Side-chain swaps in a minibinder for a DUF397 protein

The target is a DUF397 domain-containing protein from Actinomycetes. Its site consists of an N-terminal strand, the adjoining loops and a small hydrophobic patch.

Target sequence: MSGTTTHKITSAWRKSSFSGPSGGNCVEVAEVSNGLVAVRNSRDPEGAILFYTRPEIDAFVRGAKAGEFDDLTS

The starting minibinder, 82 residues long: SNEDTEGLEVEIILIPIKEKPNTEIQSARATIVLRGFRLLVRKKLRVPKNKNGEVSDDDVIERGEKMFEGDIEKFVRRVLNQ

The predicted pose of the binder on its target:
Amino acid sequence: MSGTTTHKITSAWRKSSFSGPSGGNCVEVAEVSNGLVAVRNSRDPEGAILFYTRPEIDAFVRGAKAGEFDDLTS
Amino acid sequence: SNEDTEGLEVEIILIPIKEKPNTEIQSARATIVLRGFRLLVRKKLRVPKNKNGEVSDDDVIERGEKMFEGDIEKFVRRVLNQ
Repeated sequence: MSGTTTHKITSAWRKSSFSGPSGGNCVEVAEVSNGLVAVRNSRDPEGAILFYTRPEIDAFVRGAKAGEFDDLTS
Repeated sequence: SNEDTEGLEVEIILIPIKEKPNTEIQSARATIVLRGFRLLVRKKLRVPKNKNGEVSDDDVIERGEKMFEGDIEKFVRRVLNQ
């Protein structure tokens, strides 16, 4: 993969309502113009941003709903 | 390699920054990454309102992308001269 990859963030950053307004530790997501989903740590808004495809996000959300990551929340 | 730019990966992340609601003066931020080095640049720009009387994030990014071309070129040269 040679060359330049440009990611254009095209939506406001969004976090779960479960994060609450006083929570500083949120996973934030935004849309990218090429259909990817951007993910960042709310504590580091100028830091690294991860990019995932819609199918990857779909798998993660379905896994989370099925409880597959519940051990990471305790 | 004999193709020094082959396999070279420059990543650019463009983010619209809201300055004030419903104004044509906006900002965009570029994060430029090459070989583990990062440069963050933020610039103000004028973006005309669309037919709904709004300044869209898509328009901010489209106009902002052109503004960073010089910064990208300069940063790339600096990193490759390391």

All structures and outcomes here are computed predictions, with no experimental check.

At the start, the binder's first strand pairs with the target's strand through backbone hydrogen bonds, while its helix reaches target Lys8. Each variant makes several swaps in the template, meaning the best binder so far, and is compared with it.

We begin with E9Q/L40R/K44T. Binder Glu9 grazes the target's N-terminus, Leu40 rests against target Glu46, and Lys44 has no lasting contact. Predicted binding is greatly improved, and this becomes the template. Gln9 and Arg40 only brush the target, but binder Arg42 gains a salt bridge to target Glu46, and binder Arg29 a hydrogen bond to the backbone of target Gly47. The benefit may be indirect, and no single swap can claim it.

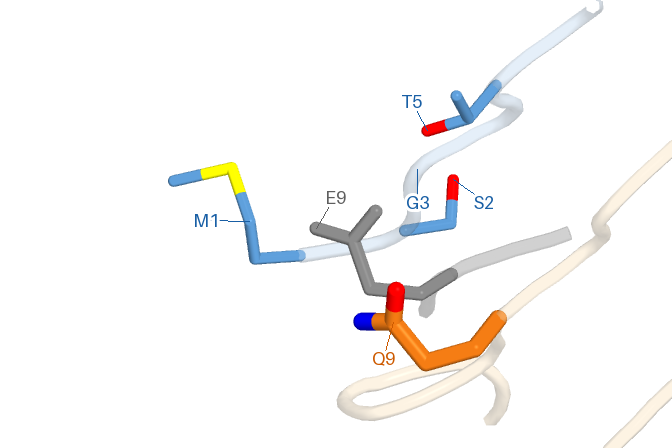
E9Q near target Met1, Ser2, Gly3 and Thr5, with the old side chain gray, the new one orange and target residues blue. Each close-up shows one of several predicted models, with close polar atoms joined by dashes; only those that persist from model to model count as bonds in the text.

Next comes I13T/R42A/I61V. Binder Ile13 covers target Ile49 and Phe51, Arg42 pairs with target Glu46, and Ile61 meets target Thr6 and Lys8. Predicted binding is sharply reduced. Thr13 lies against target His7 and Ile9 instead, Val61 shifts to target Thr4, and Ala42 cannot form a salt bridge. Uncovering the hydrophobic patch plausibly contributes.

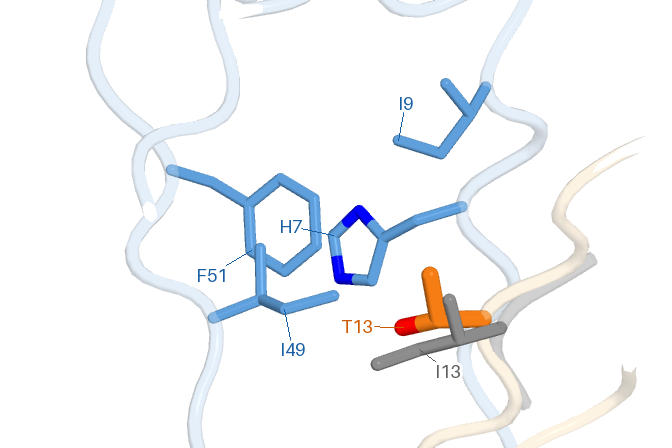
I13T with target His7, Ile9, Ile49 and Phe51.

In E6V/V10E/V60M, the outgoing residues graze target Met1, pair with the target strand around Thr4, and touch target Lys8, respectively. Predicted binding is much reduced, with no reliable placement of the binder. Glutamate suits strands less well than valine and may loosen the pairing.

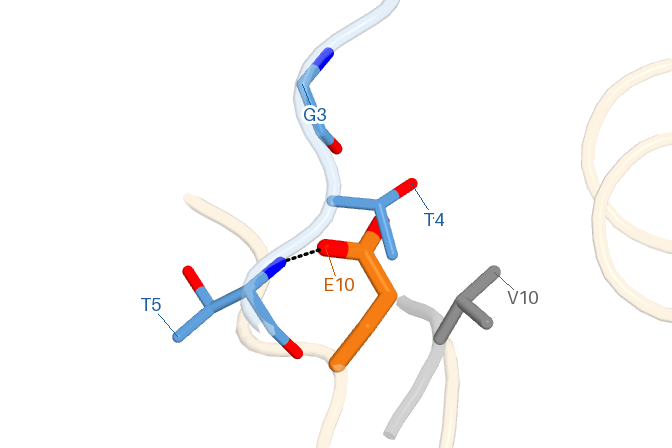
V10E beside target Gly3, Thr4 and Thr5.

Q9E/E11L/L34F/R40L alters strand positions with little direct contact: binder Glu11, for example, only skims target Thr5, His7 and Phe51. There is a large reduction in predicted binding, and the pose is uncertain. Such faint contacts do not explain it.

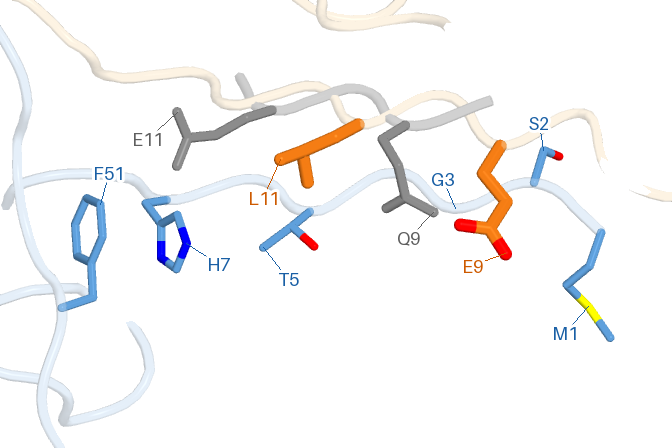
E11L and Q9E near target Gly3, Thr5, His7 and Phe51.

Now take Q9E/E19D/T23A/R40L. Binder Gln9 and Arg40 brush target Gly3 and Glu46, while loop residues Glu19 and Thr23 have no steady partner. Predicted binding is improved, giving us a new template. Asp19 nestles against target Ala12 and Trp13 and hydrogen-bonds to the latter's backbone, and binder Pro21 gains contact with target Ser11. The shorter acid may seat this loop better, although it is not tested alone.

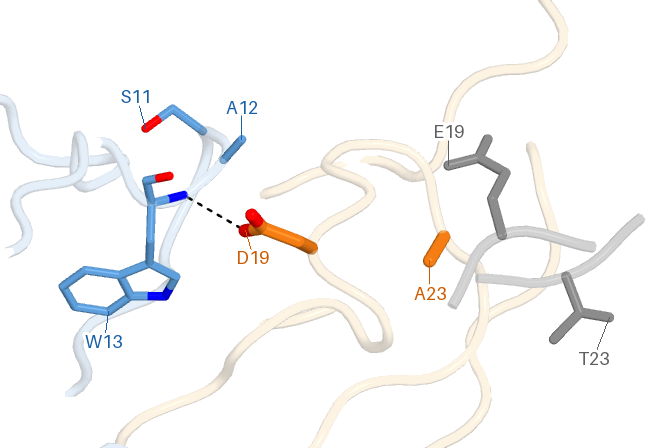
E19D and T23A with target Ser11, Ala12 and Trp13.

I12T/P16F/D57E/E65H spans strand and helix. Binder Ile12 and Glu65 contact target Thr6, Pro16 sits on target Ile9, and Asp57 forms a salt bridge with target Lys8. Predicted binding is strongly reduced, and no dependable pose emerges. Lost hydrophobic packing at 12 or crowding at 16 could be responsible.

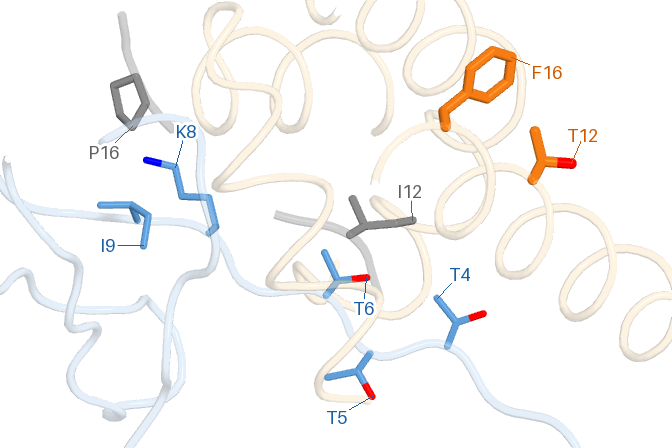
I12T and P16F along target Thr4, Thr6, Lys8 and Ile9.

E11Q/I13M/R42E/I61E changes the binder's lightly engaged Glu11, Ile13 on the hydrophobic patch, Arg42 at target Glu46, and Ile61 at target Thr6 and Lys8. Predicted binding is reduced by a wide margin, leaving the complex ill-defined. One likely cost is that Glu42 puts an acid opposite an acid.

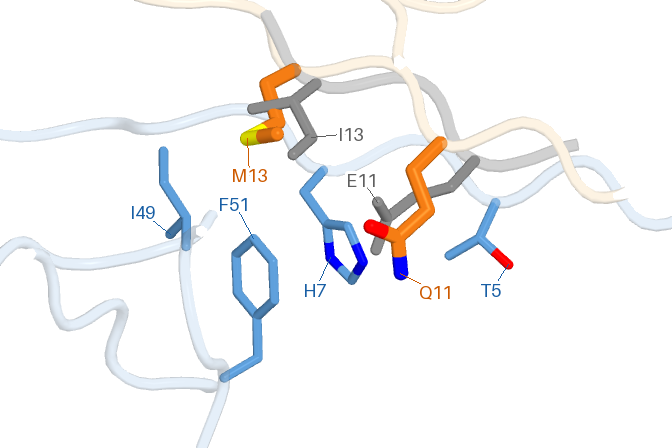
I13M and E11Q with target Thr5, His7, Ile49 and Phe51.

With E11K/I61V/E65H we revisit binder Glu11 and Ile61, along with Glu65, which hydrogen-bonds to target Thr6. Here predicted binding is greatly reduced. His65 keeps that bond, Val61 touches target Thr6 but no longer Lys8, and Lys11 grazes target Thr5. Thinner packing or the loss of two negative charges may matter.

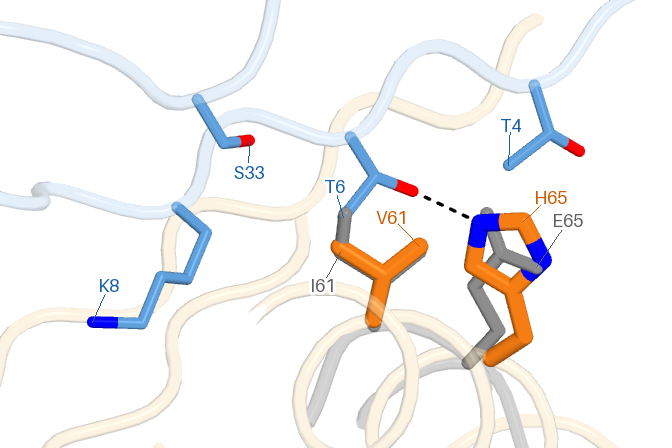
I61V and E65H near target Thr4, Thr6, Lys8 and Ser33.

I13D/P16L/D57Y replaces the binder's contacts with the hydrophobic patch, target Ile9, and target Lys8 and Ser33. The result is heavily reduced predicted binding, without a trustworthy pose. Aspartate would put a charge against nonpolar groups, and tyrosine cannot keep the salt bridge, so either may hurt.

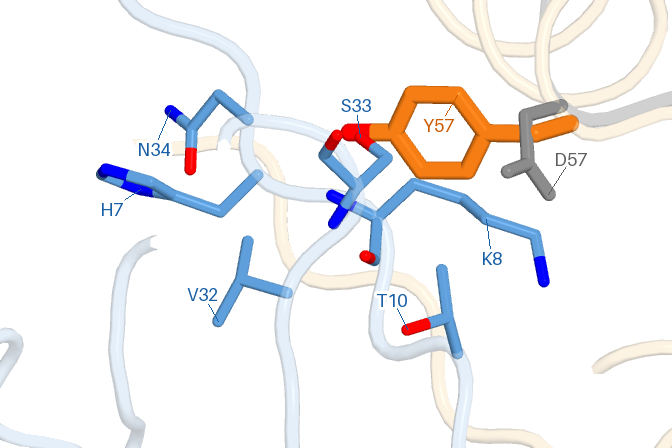
D57Y among target His7, Lys8, Thr10, Val32, Ser33 and Asn34.

Consider E6H/L14F/R29L. Binder Glu6 hydrogen-bonds to target Met1, Leu14 lies against target Lys8, and Arg29 holds target Glu46 and Gly47. Predicted binding is far reduced. Phe14 preserves the strand pairing, but His6 and Leu29 lose their partners, and binder Arg42 loses its salt bridge too. Releasing the target's Glu46 loop is a plausible cause.

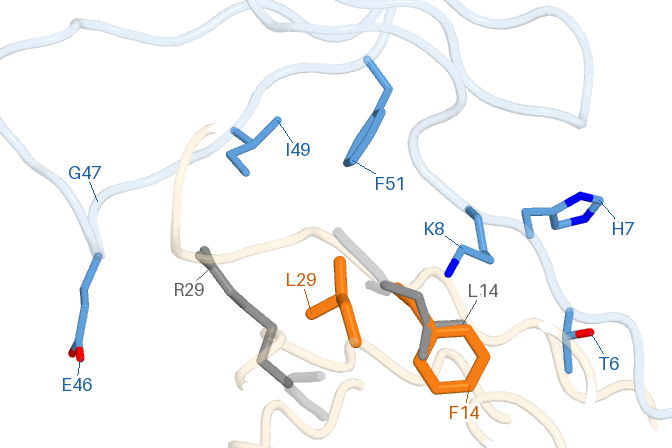
L14F and R29L with target Thr6, Lys8, Glu46 and Gly47.

In L8E/E11T/I15R/V60S, Glu11 changes alongside three nonpolar binder residues that touch target Ser2, Ile9 and Lys8, respectively. Predicted binding is severely reduced, and the binder has no clear position. Making all three polar probably sacrifices useful packing.

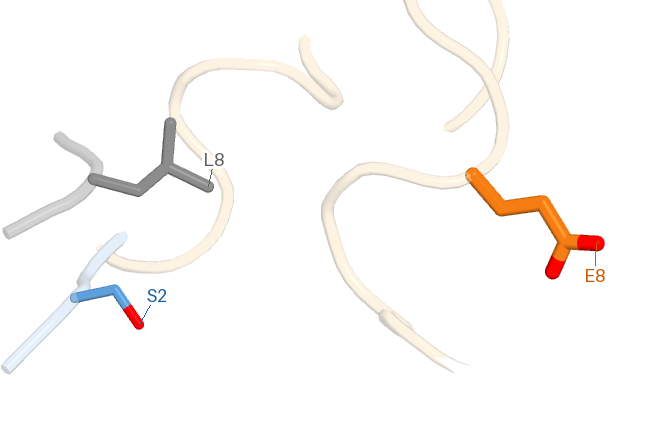
L8E next to target Ser2.

I13V/L14D/I15H/I61V covers three consecutive strand residues, which meet the hydrophobic patch and target Lys8 and Ile9, plus a helix contact with target Thr6 and Lys8. We see a large reduction in predicted binding and no credible pose. Aspartate is a poor strand former and may disturb the backbone pairing at 14.

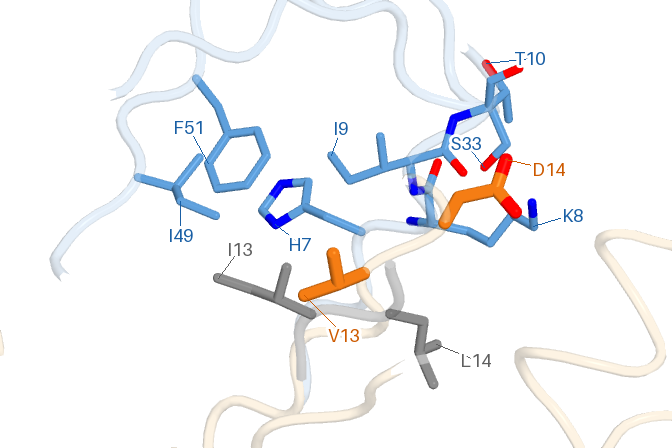
L14D and I13V with target His7, Lys8, Ile9, Ile49 and Phe51.

E11F/D19V/P21Y/E65N involves the binder loop resting on target Ser11 through Trp13, as well as peripheral Glu11 and Glu65 at target Thr6. Predicted binding is sharply reduced, and the arrangement is unresolved. Losing aspartate's hydrogen bond and proline's rigidity could unseat the loop.

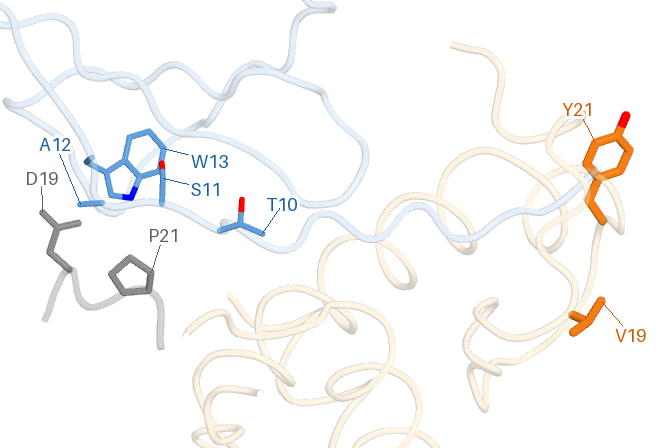
D19V and P21Y beside target Thr10, Ser11, Ala12 and Trp13.

Then comes E9Y/V10H/L14N. Binder Glu9 brushes target Gly3, Val10 pairs with target Gly3 and Thr5, and Leu14 with target His7 and Ile9. Predicted binding is much reduced, with no convincing placement. Although these hydrogen bonds use the backbone, they probably depend on side chains that favor a strand.

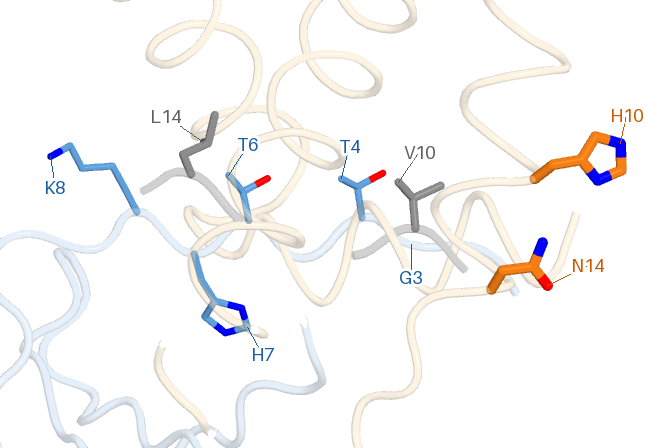
V10H and L14N along target Gly3, Thr4, Thr6, His7 and Lys8.

I12F/I13M/I15V exchanges the binder isoleucines on target Thr6, the hydrophobic patch and target Ile9 for other nonpolar residues. Predicted binding is strongly reduced, and new contacts cannot be assigned reliably. Shape appears to matter as well as hydrophobicity.

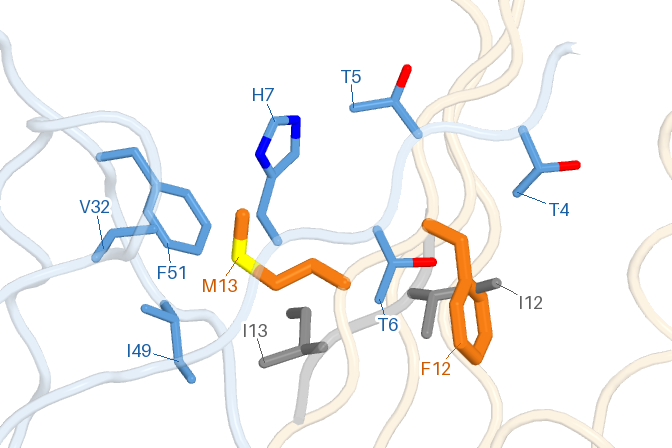
I12F and I13M with target Thr6, His7, Val32, Ile49 and Phe51.

In L8F/E9P/I12R, binder Leu8 starts against target Ser2 and Gly3, Glu9 near target Gly3, and Ile12 on target Thr6. Predicted binding is greatly reduced, with no settled pose. Proline may distort the strand, and arginine may fit poorly where isoleucine packed.

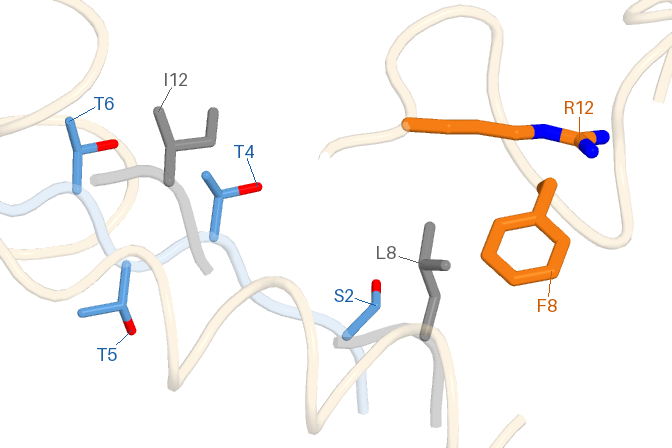
I12R and L8F near target Ser2, Thr4, Thr5 and Thr6.

The best design overall is the fifth variant, whose predicted binding is greatly improved over the start. With positions 9 and 40 back to their starting residues, its net swaps are E19D/T23A/K44T.

Its sequence: SNEDTEGLEVEIILIPIKDKPNAEIQSARATIVLRGFRLLVRKTLRVPKNKNGEVSDDDVIERGEKMFEGDIEKFVRRVLNQ

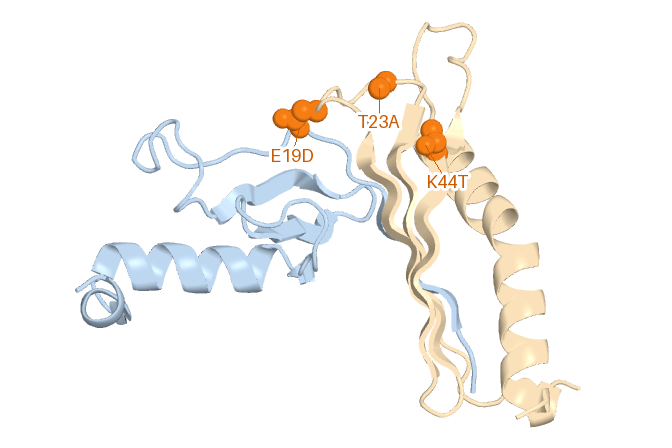
The whole final complex, with the target pale blue, the binder pale orange and side chains that differ from the start as orange spheres.

So what does this target want? The predictions favor a binder strand paired through Val10, Ile12 and Leu14, with Ile13 covering target Ile49 and Phe51, and Ile15 and Pro16 on target Ile9. Around it, they favor binder Arg29 and Arg42 facing target Glu46, and a loop with Asp19 and Pro21 against target Ser11 through Trp13. On the helix, they favor acidic Asp57 and aliphatic Val60 and Ile61 around target Lys8, with Glu65 hydrogen-bonding to target Thr6.

Because the swaps come in groups, each preference is an inference. Taken together, the predictions argue against putting charged, polar or bulkier residues at the strand's packing positions, or removing the charges that complement target Lys8 and Glu46.